User: The target is a DUF1937 domain-containing protein from a viral metagenome, possibly just one domain of it, and the binder is a nanobody.

Target sequence: MEKTSEITYLASVYFSPDWKVKEHRYNLACQACNFLIRDENIMVFSPIVHWHHVSVRFGIPGDYQTWKEYNGRMIELLSSFTILLTNDWEESKGGADELEYAQLLGKPIKTLKHLKNNKFKLLD

Starting nanobody: QVQLVESGGGLVQAGGSLRLSCAASGATDSLYAMTWFRQAPGKEREFVAAVAWRTGSATYLPSVKGRFTISRDNAKNTVYLQMSSLKPEDTAVYYCGGSLSYSARRVESIDYWGQGTQVTVSS

This is the structural model for those sequences.
């Protein structure tokens, strides 16, 4: 049986005027990607992991409007949509909008729950 | 920057059919979704159906699923709402909406509105 190439879009909270919070959110997205890749054998794209250093180094604004088209195209292209569910997920207006778009597109929606001690659990 | 013009409303007997059209012009490549809403007298606007602008994927209000079909003609920048098995409770002004954001189901997320077209279903 041929394995299909499926890549999930990982949505996570990111932007903060506090750079320490933003770095924490970036690092958490990295840890979530590591878990998905190593523990779940799931291919993942995180716009946060992918673009954070480019954005910071070159001063590209990190706001929703700046990245909306980019992220929208990726959500259209990728196989499924995974929420990194952290305590502060509800603060992400962009994440809520991205979830609605994934639902409109009929993408499978998964939840990756952030647990104590930076452990994760993938829910269905 | 986007103009929306609805047409196709009218009076129809229960069980009948109508097709609504929404012609979009202007900077339509900026749209993520086109949505039909309806508003009955004394009620809030409610979501009816949405279509993803780039892919054609569609979603529906549960009470119209199976009776209404939203579709897109990409070449004409036109969205249709085919309504069948119409009921008196479908009576409303139907509005076409265009969204520049990913959100297509909420009134506050709609960036462009048409003027509306009346649908009246008699018993």
């Amino acid at each position: 049986m041929e394995k299909t190439s499926e890549i999930t879009y990982l949505a996570s909270v990111y932007f903060s005027p506090d750079w320490k919070v933003k770095e924490h959110r970036y690092n958490l997205a990295c840890q979530a990607c590591n878990f998905l890749i190593r523990d779940e054998n799931i291919m993942v794209f995180s716009p946060i992991v992918h673009w954070h250093h480019v954005s910071v180094r070159f001063g590209i604004p990190g706001d929703y409007q700046t990245w909306k088209e980019y992220n929208g195209r990726m959500i259209e292209l990728l196989s499924s949509f995974t929420i990194l569910l952290t305590n502060d997920w509800e603060e992400s207006k962009g994440g809520a909008d991205e979830l609605e778009y994934a639902q409109l597109l009929g993408k499978p929606i998964k939840t990756l729950k952030h647990l104590k001690n930076n452990k994760f659990k993938l829910l269905d | 920057q986007v103009q929306l013009v609805e047409s196709g409303g009218g009076l129809v007997q229960a069980g009948g059919s109508l097709r609504l059209s929404c012609a979009a012009s202007g900077a339509t490549d900026s749209l993520y979704a086109m949505t039909w809403f309806r508003q009955a007298p004394g009620k809030e606007r409610e979501f009816v159906a949405a279509v993803a602008w780039r892919t054609g994927s569609a979603t529906y209000l549960p009470s119209v699923k199976g009776r209404f079909t939203i579709s897109r003609d990409n070449a004409k920048n036109t969205v249709y709402l085919q309504m069948s098995s119409l009921k008196p409770e479908d009576t409303a002004v139907y509005y076409c909406g265009g969204s520049l954001s990913y959100s297509a189901r909420r009134v506050e997320s709609i960036d462009y509105w048409g003027q509306g077209t009346q649908v009246t279903v008699s018993s």

How does this design sit?

Advisor: Its CDR loops cover a largely helical patch. With each chain numbered sequentially, the nanobody's Y102 in CDR3 nestles among target Y64, K68, G72, D97, E98 and Y101, while its S103 and R106 engage target E100. CDR2 covers target L104 and L105, and its R54 forms a salt bridge with target E76. All structures and outcomes here come from computation, with no experimental test behind them.

User: The first round is Y32F, in CDR1, where the tyrosine rests against target K68 and Y101. What happens?

Advisor: It is predicted to stabilize the complex and becomes the running best. The phenylalanine keeps both neighbors and adds target E69, while the nanobody's R54 gains a salt bridge to E69. Dropping the hydroxyl may let the ring settle closer to the helix.

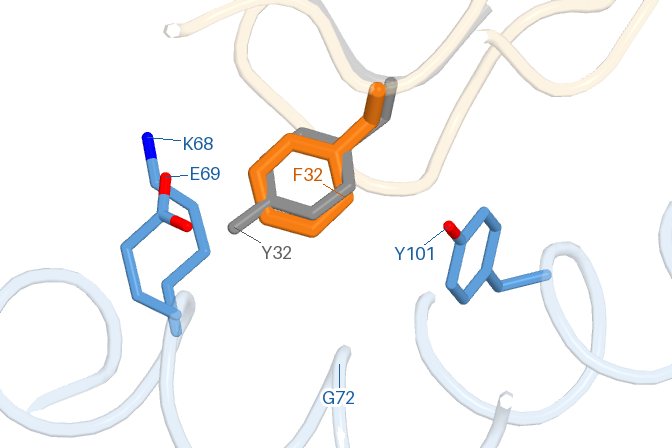
Y32F beside target K68, E69 and Y101, with the old side chain gray, the new one orange and target residues blue. Only one of the repeated predictions is pictured each time, with dashes for its possible hydrogen bonds; the text follows the consensus of the predictions, so the two can differ.

User: What about F32Y+L100R+A104G? The nanobody's F32 touches target K68, E69 and Y101, and the backbones of its L100 and A104 hydrogen-bond to target K68 and E100, respectively.

Advisor: The combination scores below the running best and is dropped. The tyrosine touches only K68, the arginine keeps the backbone bond, and the glycine has no lasting contact. Undoing the first mutation probably contributes, but the three effects cannot be separated.

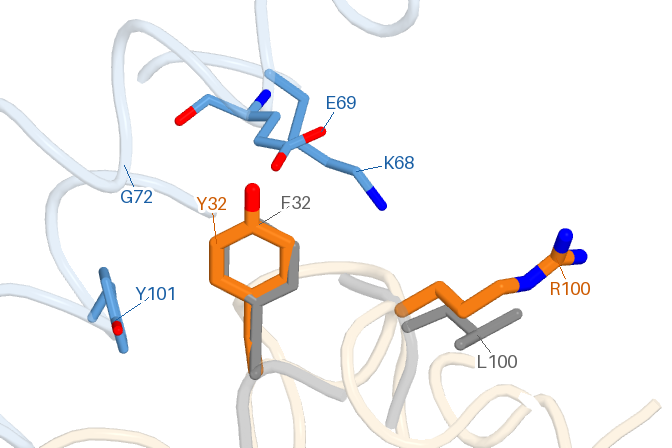
F32Y and L100R near target K68, E69 and Y101.

User: And A52E, in CDR2? The alanine lies against target L104.

Advisor: It is predicted to destabilize the complex severely, and no reliable binding arrangement emerges. A longer, charged side chain probably fits poorly against that leucine, so the alanine stays.

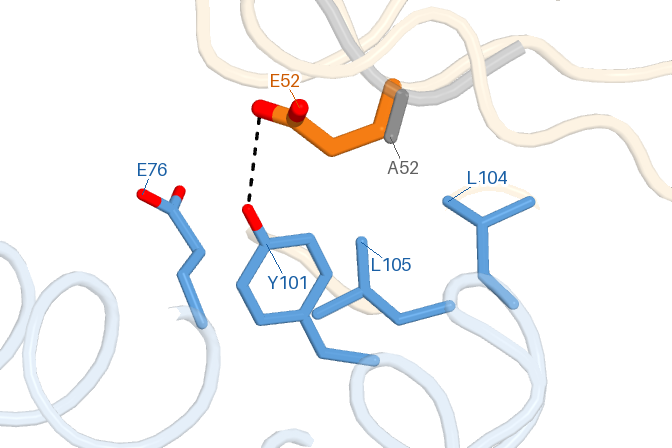
A52E with target E76, Y101, L104 and L105.

User: How does S103T fare? This CDR3 serine hydrogen-bonds to target E100.

Advisor: It comes out ahead in the prediction and joins Y32F in the running best. The threonine fits against target D97 and E100, although the serine's bond and nearby backbone bonds to E100 disappear. A snugger fit from the added methyl may outweigh those losses.

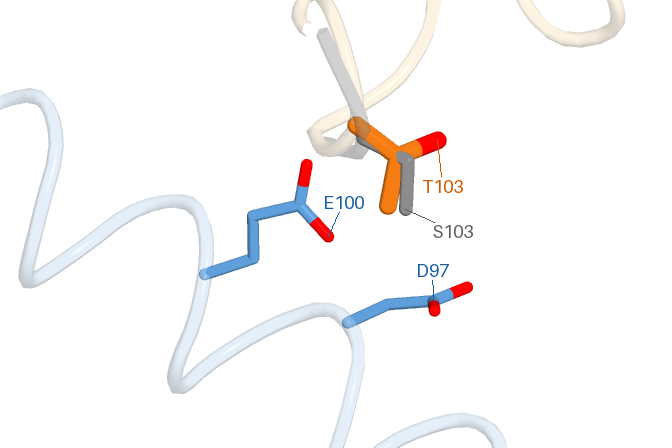
S103T beside target D97 and E100.

User: Next is Y102W. The tyrosine contacts target Y64, K68, G72, D97, E98 and Y101, and hydrogen-bonds to the backbone of K68 and G72.

Advisor: That is predicted to be very harmful and is discarded. The model cannot place the nanobody with confidence. Tryptophan is bulkier and lacks the hydroxyl, so it likely matches neither the pocket's shape nor its bonding partners.

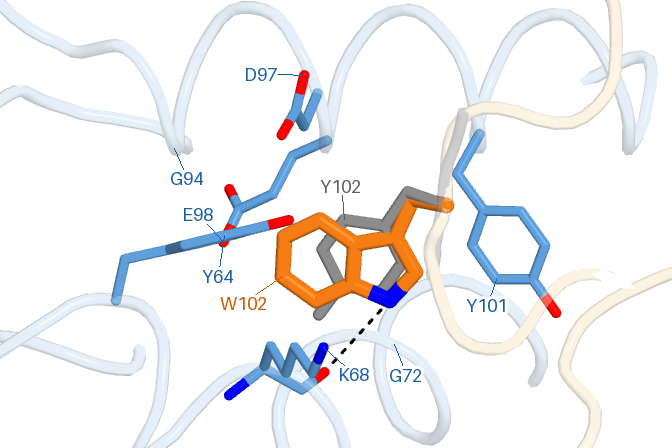
Y102W among target Y64, K68, G72, D97, E98 and Y101.

User: What does A50F do? This CDR2 alanine only grazes target L104.

Advisor: It scores far below the running best, with no dependable docked structure, and is not kept. A light contact need not mean there is room for a ring.

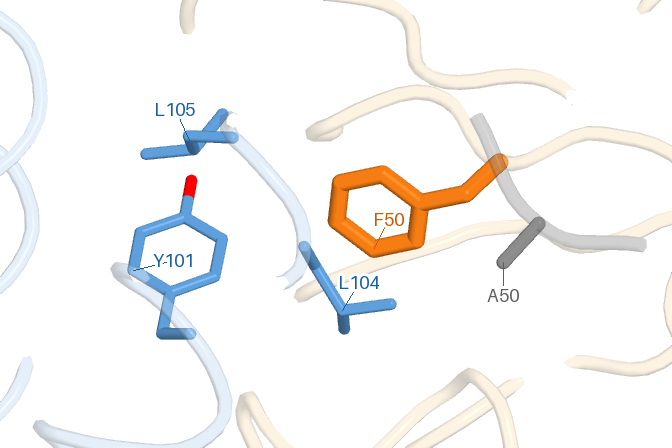
A50F near target Y101, L104 and L105.

User: Consider A58T+L100F+S101R. The nanobody's A58 brushes target L104, its L100 makes the backbone bond to target K68, and its S101 lightly touches target Y64 and K68.

Advisor: Together they are predicted to diminish binding sharply, and none is carried forward. The placement is too uncertain to read contacts from, and no single mutation can be blamed.

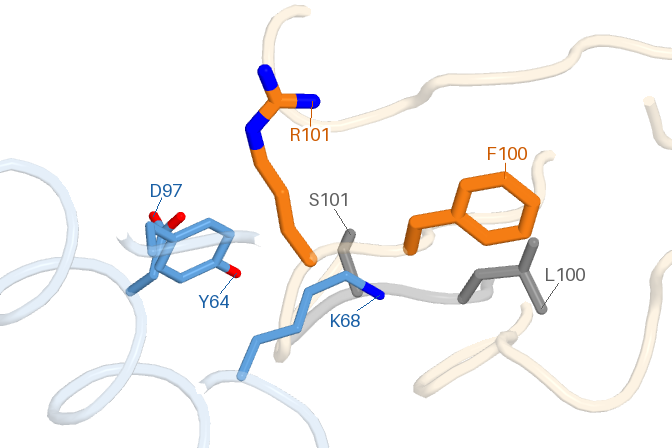
S101R and L100F near target Y64, K68 and D97.

User: And Y102R, replacing the tyrosine that fills the pocket and bonds to the backbone of target K68 and G72?

Advisor: It comes out far behind in the prediction, so the tyrosine remains. The arginine forms salt bridges with target D97 and E98, but loses G72 and the bonds to the target backbone. The nanobody's R106 also loses a salt bridge to D97. Charge pairing apparently cannot replace a fitted ring and its hydroxyl.

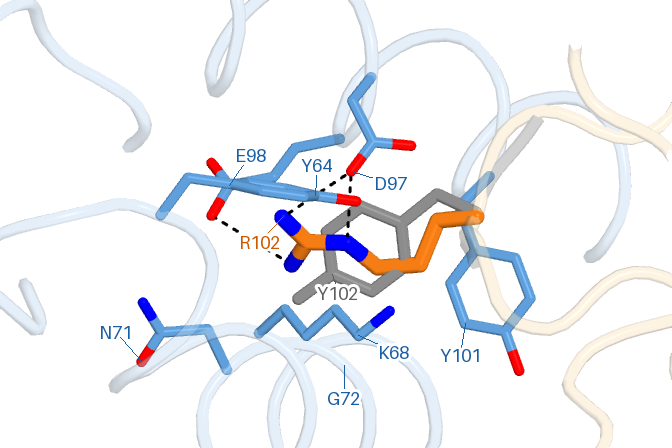
Y102R among target Y64, K68, G72, D97, E98 and Y101.

User: What about S57I, in CDR2? The serine touches target L105 and hydrogen-bonds to its backbone.

Advisor: It is predicted to destabilize the complex greatly and is set aside. No trustworthy pose results. Isoleucine might seem suited to a leucine neighbor, but it adds bulk and cannot make the serine's bond, either of which could matter.

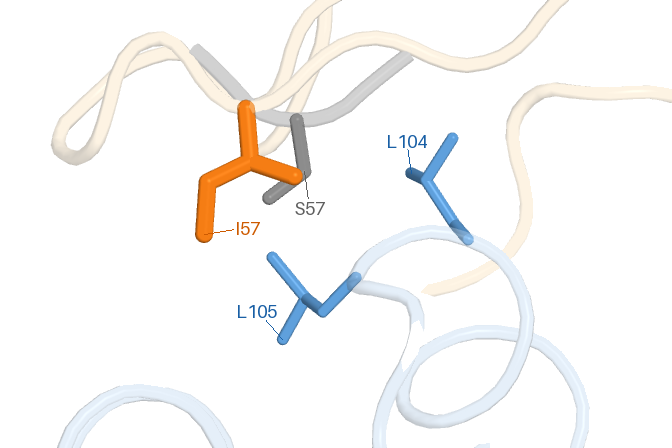
S57I beside target L104 and L105.

User: How about A52I, at the alanine resting on target L104?

Advisor: This scores far below the running best, without a convincing placement, so the alanine is retained. Since a hydrophobic replacement fares badly just as glutamate does, size is the likely common problem.

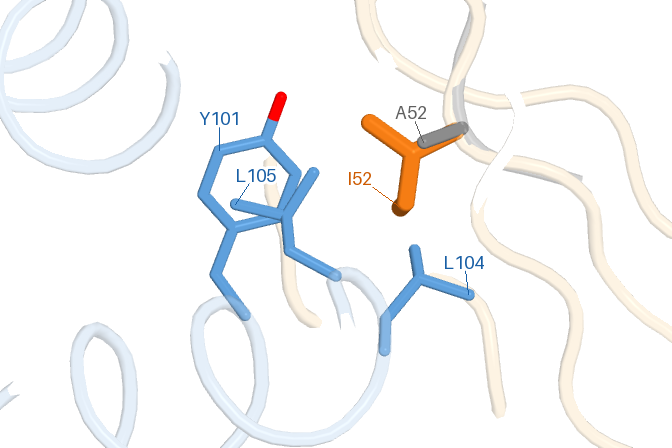
A52I, laid onto the earlier design's pose, near target Y101, L104 and L105.

User: And A50V, where the alanine just reaches target L104?

Advisor: It is predicted to be strongly harmful and is left out. The valine makes fuller contact with L104, but the nanobody's T59 loses that leucine, its S57 loses the bond to target L105, and its R106 loses target D97. Even modest bulk here seems to pry the neighbors away.

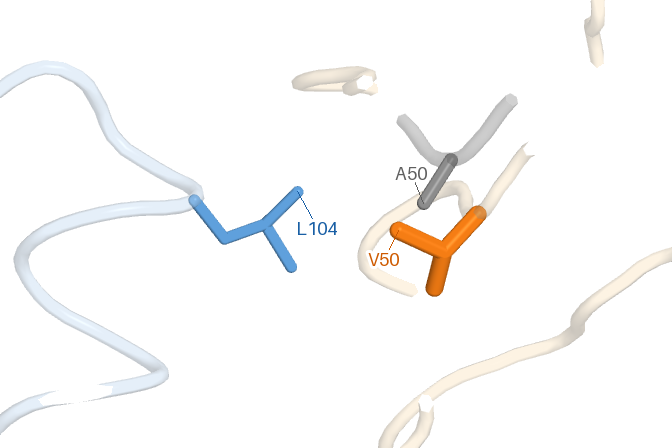
A50V next to target L104.

User: What happens with T103H? The threonine sits against target D97 and E100.

Advisor: It comes out well behind in the prediction, and threonine is kept. Histidine touches and hydrogen-bonds to both acidic residues, while the nanobody's R106 loses its bridge to D97. The ring may crowd the loop, though the contacts do not explain so large a drop.

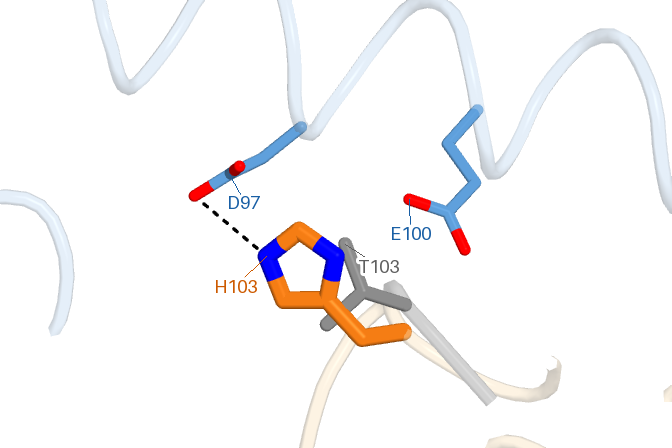
T103H beside target D97 and E100.

User: Now F32L, replacing the ring that meets target K68, E69 and Y101?

Advisor: It is predicted to diminish binding and is not adopted. Leucine reaches only K68. CDR3 gains bonds to target D97, but its Y102 loses contact with target Y64 and its bond to the K68 backbone. A flat, nonpolar ring appears to span this spot best.

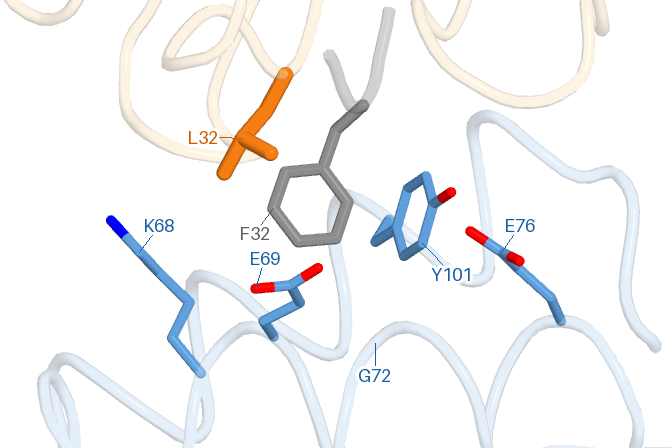
F32L near target K68, E69 and Y101.

User: And S101K, at the CDR3 serine that skims target Y64 and K68?

Advisor: It is predicted to be harmless, scoring about level with the running best, which stays unchanged. The lysine lies along Y64, a contact that seems to bring no net gain.

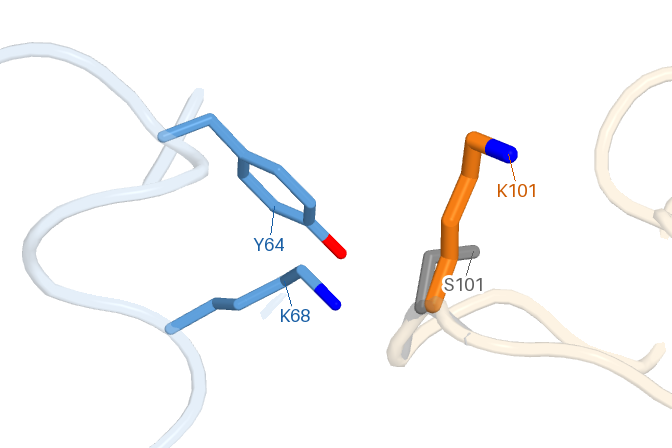
S101K beside target Y64 and K68.

User: What about T55V+S101N+A104Y? The nanobody's T55 touches target E76 and L105, its S101 skims target Y64 and K68, and its A104 has only slight contact with target E100.

Advisor: The set is predicted to boost binding and becomes the running best. The valine keeps the threonine's neighbors, and the asparagine meets Y64 and hydrogen-bonds to K68. The tyrosine lies against target E100 and L104, bonding to E100 through both its backbone and its side chain. The nanobody's S57 switches its bond to the backbone of target L104, and its R106 loses target D97. The broader CDR3 contact may explain the gain, but no mutation can be credited alone.

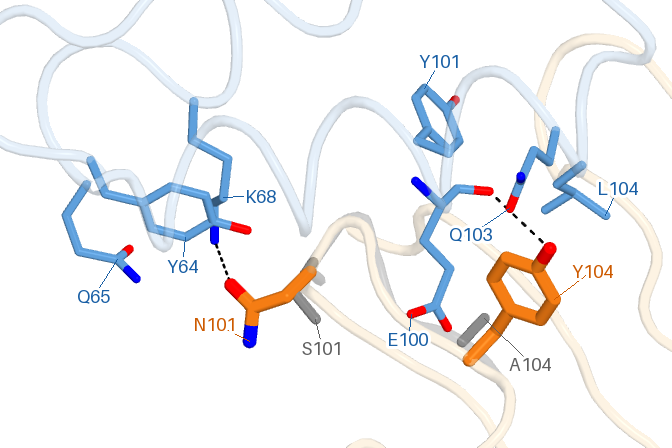
A104Y and S101N with target Y64, K68, E100 and L104.

User: And S57D? That serine now bonds to the backbone of target L104 and touches target L105.

Advisor: It scores below the running best and is dropped. Aspartate still touches L105 but loses the bond. The nanobody's V55 also loses L105, and its Y104 loses the bond to the target E100 backbone. Like isoleucine, aspartate lacks a hydroxyl to donate to a backbone carbonyl, which may account for both results.

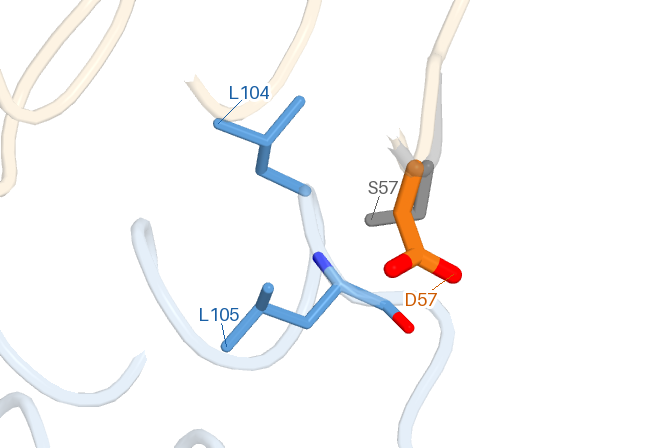
S57D beside target L104 and L105.

User: Which design is best overall?

Advisor: The one carrying Y32F+T55V+S101N+S103T+Y104 in place of A104. It scores far above the start, and its interface is predicted with confidence.

Final nanobody: QVQLVESGGGLVQAGGSLRLSCAASGATDSLFAMTWFRQAPGKEREFVAAVAWRVGSATYLPSVKGRFTISRDNAKNTVYLQMSSLKPEDTAVYYCGGSLNYTYRRVESIDYWGQGTQVTVSS

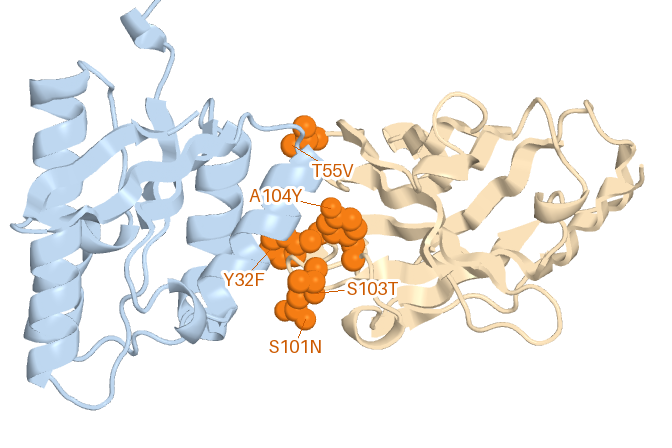
The whole final complex, with the target pale blue, the nanobody pale orange and side chains that differ from the start as orange spheres.

User: What does this target want from a binder?

Advisor: The predictions favor a tyrosine anchor at nanobody position 102, filling the pocket and bonding to the backbone of target K68 and G72. They favor phenylalanine at 32, across target K68, E69 and Y101, and a compact threonine at 103, against target D97 and E100. The nanobody's R54 and R106 pair with the target's glutamates, though neither is varied. Its V55, N101 and Y104 are favored as a group.

Facing target L104 and L105, the predictions favor small side chains: alanine at nanobody positions 50 and 52, and a hydrogen-bonding serine at 57. They argue against added bulk there, against tryptophan or arginine at the anchor, and against histidine at 103, even when the replacement offers new salt bridges or hydrogen bonds.